Edits to an antibody Fv against bacterial holo-[acyl-carrier-protein] synthase

The target was bacterial holo-[acyl-carrier-protein] synthase: MIVGLGLDVVEVARVAQALARHGERFLFRCFLPGELARPHDPEHVAGLFAAKEAAFKALGTGWGEGVGWHDVVVERDAAGKPNLTFHGPAQERMQTLGAQRVLVSITHTDHWAAAVVILSL

The starting Fv, numbered sequentially along each chain: VH: QVQLVQSGAEVKKPGASVKVSCKASGYNFDDSAMNWVRQATGQGLEWMGGMDLFDFGIGYAQKFQGRVTMTTNTAISTAYMELSSLRSEDTAVYYCVRRRDTREGGSYPSIYEPWGQGTLVTVSS VL: QSVLTQPPSASGTPGQRVTISCSGSSSNIGSHYVSWYQQLPGTAPKLLIYSNNKRPSGVPDRFSGSKSGTSASLAIGGLQSEDEADYYCAAGDSSLDSWLVFGGGTRLTVL

This is the structural model for those sequences.
């Protein structure tokens, strides 16, 4: 049973602008160091950014509503596929929803990145 | 010490546009979000939209989508709100307000302060 | 209309405790932090309460906030004449995709 669903679409140019303006300050506000591959490709970063935004929506929050960027963490399984884990306030909201699993799918082009997050029993 | 100073009152005709400015001081302009809230005379507060200056995310209230544009000039720490196709119902005081996020106990609560002094926009024929 | 529901008015005498309610839904108060604002006549709103129940520096401790389910409450103890103002609750709203939605405001009169 699905208990949460989030979708987000992000312009790659927006993320590129944030990278150009703030450099690593932007990256480390949004991500822990281990979440990012090098080099910091804007399309890849936009995909992970969209995934975190979709996760906030799936938890039923907007950005900055007690669940922070580092409370939703990108990890990779043995096959290299990205997965999300929730910590702190994000984990608490997941438990309140009764969710046991987090599913994520990410895609991008030169111009857009999108992610969907599903929370299920 | 943190301060938001808005541009002066404006009188506009229906169909015109208005652009209100909000100059920030006392903090790093790029590390916060700027929001715009209006209040018609004798009425309540109404959020119009916000712009995060760190990741350039923009949110517009659905009522204003298509009529409001928020921009910035970071070199002078100034945010702008432009409202087009003005009608008499748009007569209001327009406030800018900073949203900042402060990590407290492992969370990031959104904190809306300070507010600008307000800008009266009067739309009359 | 306002997304969050507040009583349009409230009153009390000096020294009394007054509460102002704010009612919402699961998409706003139920899943988002609540903040409260005081607006004195002719002035900009001022933050009184953030994160449901926290006071910024400079706000007297006779102001307190609470949240339960989809409702929030502002309590003002030891009511003083300078507390006569309009009070607004606010929260984010996930269904409206809004960073901030407000209550309709409560006009507090100190008798």
């Amino acid at each position: 049973m699905i208990v949460g669903l989030g979708l987000d679409v992000v312009e790659v140019a927006r993320v590129a602008q944030a990278l150009a303006r703030h450099g690593e300050r932007f990256l480390f506000r949004c991500f822990l160091p281990g979440e990012l591959a090098r080099p910091h490709d804007p399309e890849h970063v936009a995909g992970l950014f969209a995934a975190k935004e979709a996760a906030f929506k799936a938890l039923g929050t907007g950005w900055g509503e007690g669940v922070g960027w580092h409370d939703v963490v990108v990890e990779r399984d043995a096959a290299g596929k990205p997965n999300l884990t929730f910590h702190g306030p994000a984990q608490e909201r997941m438990q309140t929803l009764g969710a046991q699993r987090v599913l994520v799918s990410i895609t991008h082009t030169d111009h857009w990145a999108a992610a969907v997050v599903i929370l299920s029993l | 010490q943190v301060q938001l100073v808005q541009s002066g009152a404006e009188v506009k005709k229906p169909g015109a546009s208005v652009k209100v400015s909000c100059k920030a001081s006392g903090y790093n302009f790029d590390d916060s979000a700027m929001n715009w809230v209006r209040q018609a005379t004798g009425q309540g507060l109404e959020w119009m939209g916000g712009m995060d200056l760190f990741d350039f995310g923009i949110g517009y209230a659905q009522k204003f989508q298509g009529r409001v544009t928020m921009t910035t000039n970071t070199a002078i720490s100034t945010a702008y709100m432009e409202l087009s196709s003005l009608r008499s119902e748009d007569t209001a005081v327009y406030y800018c307000v900073r949203r900042r996020d402060t990590r407290e106990g492992g969370s990031y609560p959104s904190i809306y302060e300070p507010w600008g002094q307000g800008t009266l926009v009067t739309v009359s024929s | 209309q306002s997304v969050l529901t507040q009583p349009p008015s409230a009153s009390g005498t000096p020294g009394q405790r007054v509460t102002i309610s704010c009612s919402g839904s699961s998409s706003n108060i139920g899943s988002h932090y609540v903040s409260w604002y005081q607006q004195l006549p002719g002035t900009a709103p001022k933050l009184l309460i953030y994160s449901n129940n926290k006071r910024p520096s400079g706000v007297p401790d006779r102001f307190s906030g609470s949240k339960s389910g989809t409702s929030a409450s502002l309590a003002i103890g030891g009511l003083q004449s300078e507390d006569e103002a309009d009070y607004y609750c606010a929260a984010g709203d996930s269904s409206l995709d809004s960073w901030l939605v407000f209550g309709g405001g409560t006009r507090l009169t100190v008798l």

All structures and changes in binding described here were computed, not measured.

The first variant was heavy F56Y, and the predicted verdict was a gain. In CDR-H2, the phenylalanine had rested against target Q17, A18 and R21, and tyrosine kept those contacts. Its hydroxyl plausibly suited this fairly polar helical surface. The pose also shifted, moving heavy D55 away from the like charge of target E53 and giving CDR-H3 hydrogen bonds to target R29, V67 and W69, so the benefit may have been indirect. The edit was kept.

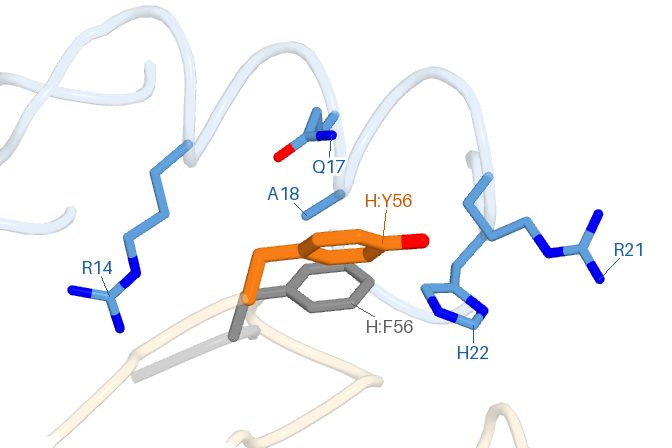
Heavy F56Y, with the old side chain in gray, the new one in orange and target R14, Q17, A18, R21 and H22 in blue. Here and below, any dashes link polar atoms that lie close in one sampled model; only those that persist from model to model count as bonds in the text.

Grafting heavy G57R onto the best design so far improved its predicted grip. The CDR-H2 glycine had only grazed target R14, and arginine put a positive charge beside it, which hardly explained a gain. Neighboring changes may have helped: heavy Y56 now also lay against target R14, and heavy D30 against target H22. This edit was carried forward too.

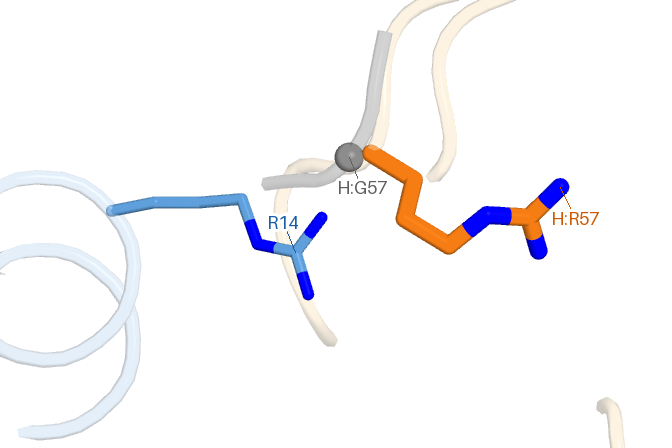
Heavy G57R beside target R14.

Given light S31L, the model expected greatly diminished binding. This CDR-L1 serine had shared a backbone hydrogen bond with target W63. Leucine leaned on target G60 instead, in a shifted pose where heavy T102 and E104 lost their polar links to target R29. The larger, nonpolar side chain probably fitted poorly beside this glycine-rich target loop. Serine stayed.

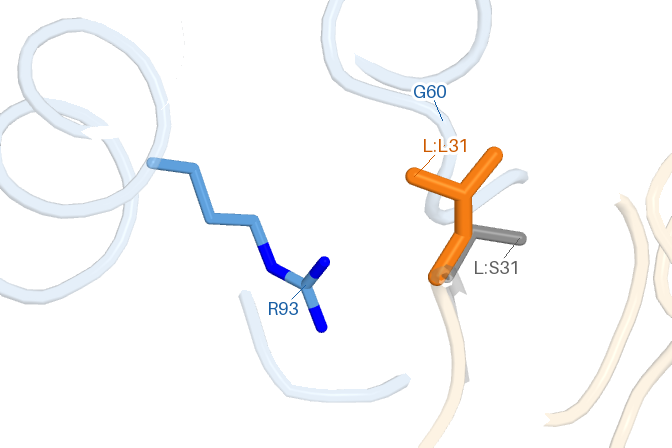
Light S31L near target G60 and R93, with the old binder laid onto the new pose.

Heavy D30E/D31Y/R103H with light S31L made for a far worse predicted binder and was dropped. Heavy D30 and D31 in CDR-H1 had formed salt bridges with target R21 and R25, and heavy R103 in CDR-H3 with target E53. The variant could not be placed reliably, so its contacts were unknown. Disturbing those charge pairs could have hurt, but light S31L had already been very costly alone.

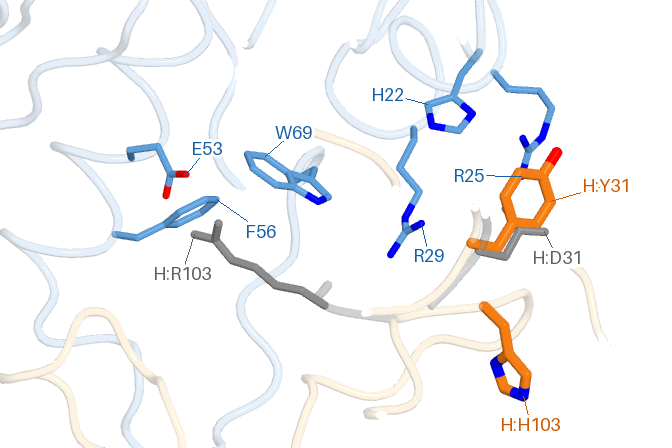
Heavy D31Y/R103H laid onto the earlier pose, near target R25, R29, E53 and W69.

The computed consequence of heavy Y108D was roughly preserved binding. Neither residue at this CDR-H3 position held a steady contact with the target, which likely explained the tolerance. Elsewhere, heavy D31 gained a salt bridge to target R29 and heavy D55 met target F49, while heavy G106 lost its backbone bond to target V67. The edit was not adopted.

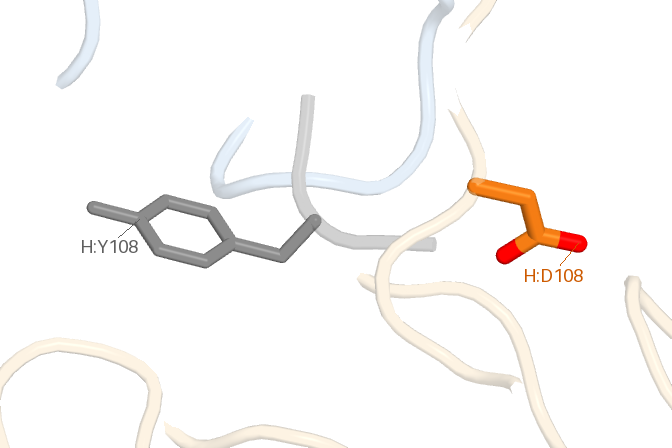
Heavy Y108D, with the old binder laid onto the new pose and no target residue close enough to draw.

The binder bearing light H32Y was predicted to engage the target about as tightly as the best design so far. The CDR-L1 histidine had brushed target G62, and tyrosine only skimmed target G62 and W63, so either ring seemed acceptable. The hydrogen bond from heavy T102 to target R29 disappeared without evident net cost. Histidine was retained.

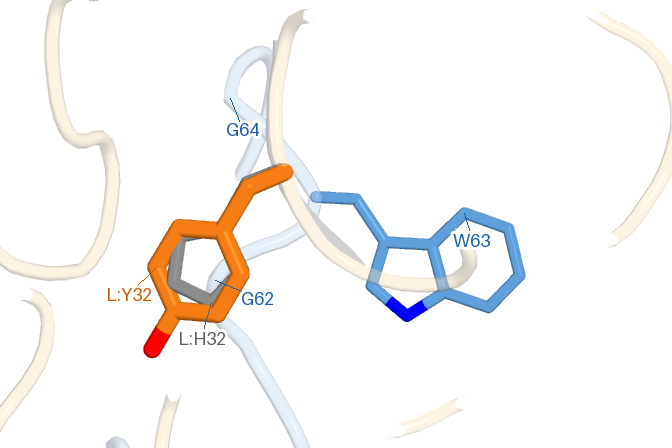
Light H32Y beside target G62, W63 and G64.

For light H32S, the predicted verdict was a loss. Serine gave up the faint contact with target G62, the pose moved, and heavy T102 and G106 lost their hydrogen bonds to target R29 and V67. Each bond had also vanished in a neutral variant, so neither alone explained the result. Perhaps a ring at light position 32 helped seat the loops. The edit was discarded.

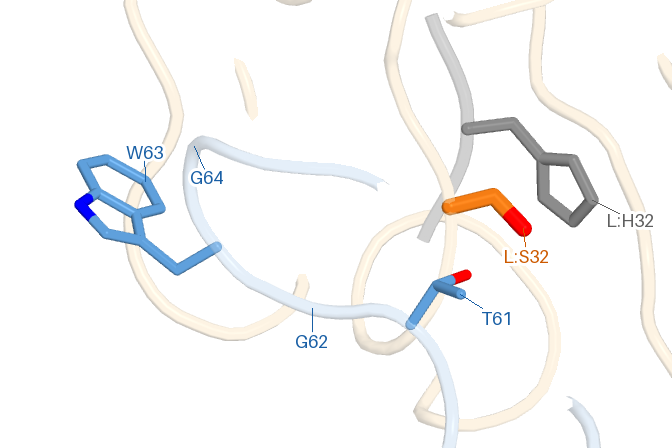
Light H32S beside target T61, G62, W63 and G64.

Adding heavy L53Y/R57G/S107R/Y108T to the best design so far greatly loosened its modelled grip. Locally, heavy R107 looked attractive, trading serine's contacts with target E65 and G66 for a salt bridge to target E53 and packing against target F56, W63 and W69. However, the pose shifted and heavy R103 lost its own bridge to target E53, suggesting that the arginines competed. Heavy Y53 lacked leucine's backbone bond to target H22, heavy T108 made only glancing contact, and heavy R57G undid an earlier gain. No single edit could be blamed, and none was kept.

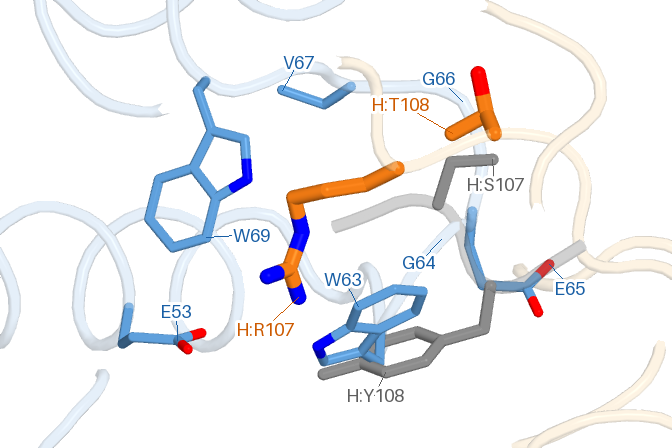
Heavy S107R/Y108T with target E53, W63 through V67, and W69.

With heavy D55V, the model expected much weaker binding. The CDR-H2 aspartate had made a backbone hydrogen bond with target R14, whereas valine nestled among target F26, F49 and W69. That was a reasonable chemical match, but the binder repositioned, breaking the links from heavy F54, T102 and R103 to target H22, R29 and E53, respectively. The new packing apparently failed to repay those losses, and the edit was rejected.

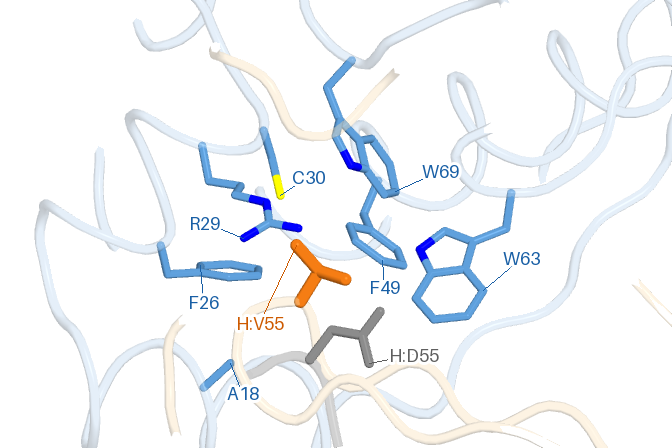
Heavy D55V among target F26, R29, F49, W63 and W69.

Against this target, heavy F54G/G106Y with light G30I/S31M made for a far worse predicted binder, with no dependable pose. Heavy F54 had lain across target H22, R25, F26 and R29, and glycine removed that ring. Heavy G106 had bonded backbone to backbone with target G62 and V67, while light G30 and S31 had sat by target W63. Lost aromatic packing and crowding at the target loop were both plausible causes, but could not be separated. The set was dropped.

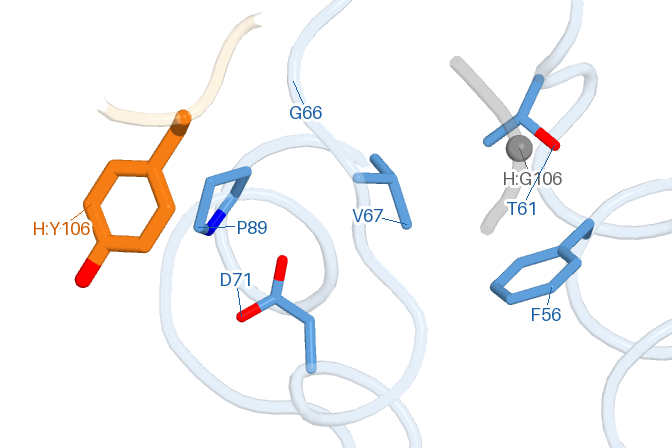
Heavy G106Y laid onto the earlier pose, near target F56, T61, G66 and V67.

The predicted consequence of heavy Y56N was sharply weakened binding. Tyrosine had covered target R14, Q17, A18 and R21, but asparagine reached only Q17. Taken with the phenylalanine result, this suggested that the position needed a broad ring, for which polarity alone was no substitute. Tyrosine stayed.

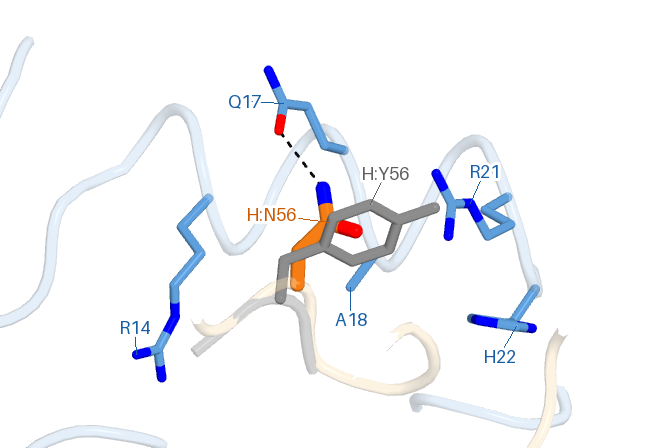
Heavy Y56N against target R14, Q17, A18, R21 and H22.

The binder bearing heavy D31L/D55N/R57H/S107A was computed to engage far less tightly than the best design so far and was set aside. Leucine could not keep the salt bridge from heavy D31 to target R25. Heavy D55 and R57 had both been near target R14, and heavy S107 had hydrogen-bonded to the backbone of target E65. No trustworthy pose emerged, and which change mattered remained unclear.

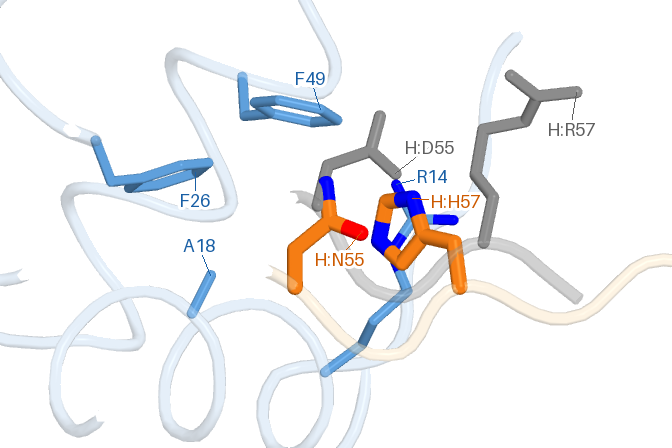
Heavy D55N/R57H laid onto the earlier pose, near target R14, A18, F26 and F49.

For heavy D55T/R100E/D101K/Y108D, the predicted verdict was a gain, and the whole set was carried forward. Heavy T55 exchanged the backbone bond with target R14 for packing against target F49. Nearby, heavy R57 reached target D8 and F49, and heavy D31 added a salt bridge to target R29, although heavy R103 left target W69. The three CDR-H3 positions had no stable target contact before or after. Threonine, shaped like valine but more polar, may have suited the site better, yet it was never tried alone, and the charge changes could have acted indirectly.

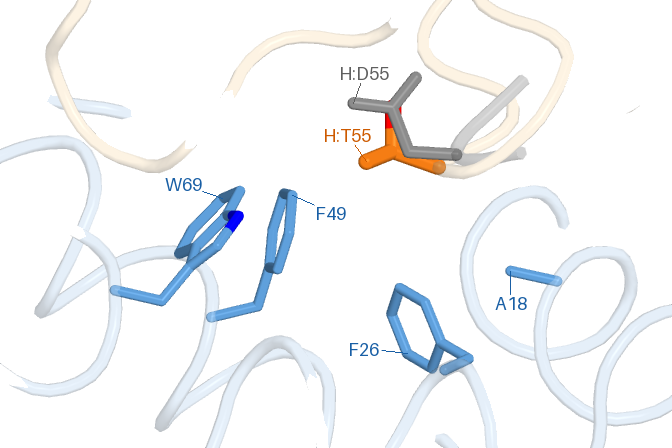
Heavy D55T with target A18, F26, F49 and W69.

Grafting light Y33F onto the best design so far left its predicted grip about the same. The CDR-L1 tyrosine had rested on target G64 and hydrogen-bonded to its backbone, while phenylalanine only brushed target G62, G64 and E65. That bond therefore seemed to contribute little. The edit was not kept.

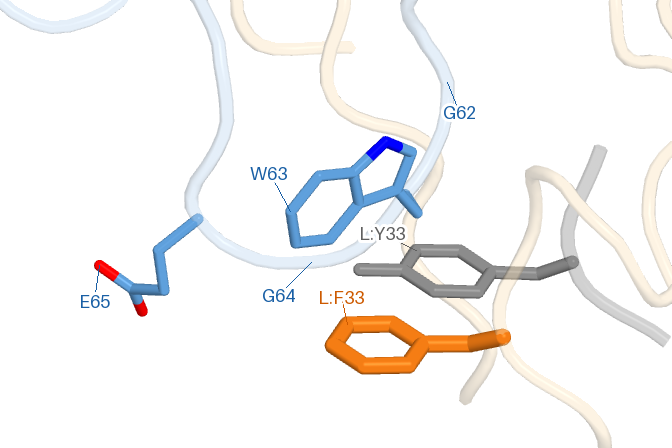
Light Y33F beside target G62, W63, G64 and E65.

The best design overall carried heavy D55T/F56Y/G57R/R100E/D101K/Y108D and was predicted to bind far better than the start, with a confidently modelled interface.

Its sequence was: VH: QVQLVQSGAEVKKPGASVKVSCKASGYNFDDSAMNWVRQATGQGLEWMGGMDLFTYRIGYAQKFQGRVTMTTNTAISTAYMELSSLRSEDTAVYYCVRREKTREGGSDPSIYEPWGQGTLVTVSS VL: QSVLTQPPSASGTPGQRVTISCSGSSSNIGSHYVSWYQQLPGTAPKLLIYSNNKRPSGVPDRFSGSKSGTSASLAIGGLQSEDEADYYCAAGDSSLDSWLVFGGGTRLTVL

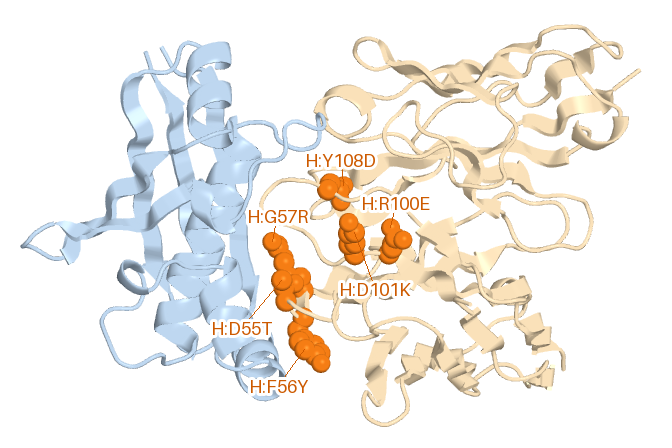
The final complex, with the target in pale blue, the binder in pale orange and the side chains changed from the start as orange spheres.

The predictions favored an interface carried mainly by the heavy chain. Aromatic rings at heavy 54 and 56, preferably tyrosine at 56, covered the helical surface from target R14 to R29. Acidic side chains at heavy 30 and 31 paired with target R21, R25 and R29, while arginines at heavy 57 and 103 met target E53, the former also reaching target D8. Threonine at heavy 55 was favored together with its accompanying CDR-H3 edits. Small residues at heavy 106 and 107 bonded to the backbone of the target's glycine-rich loop, and serine at light 31 and a ring at light 32 were preferred nearby.

The predictions disfavored asparagine at heavy 56, valine at heavy 55, leucine at light 31, serine at light 32, and combinations that removed charge pairs or added bulk at that loop. Heavy 108 and the hydroxyl of light Y33 left room for variation. New hydrophobic contacts did not pay off in the model when they came with a shifted pose and broken polar links.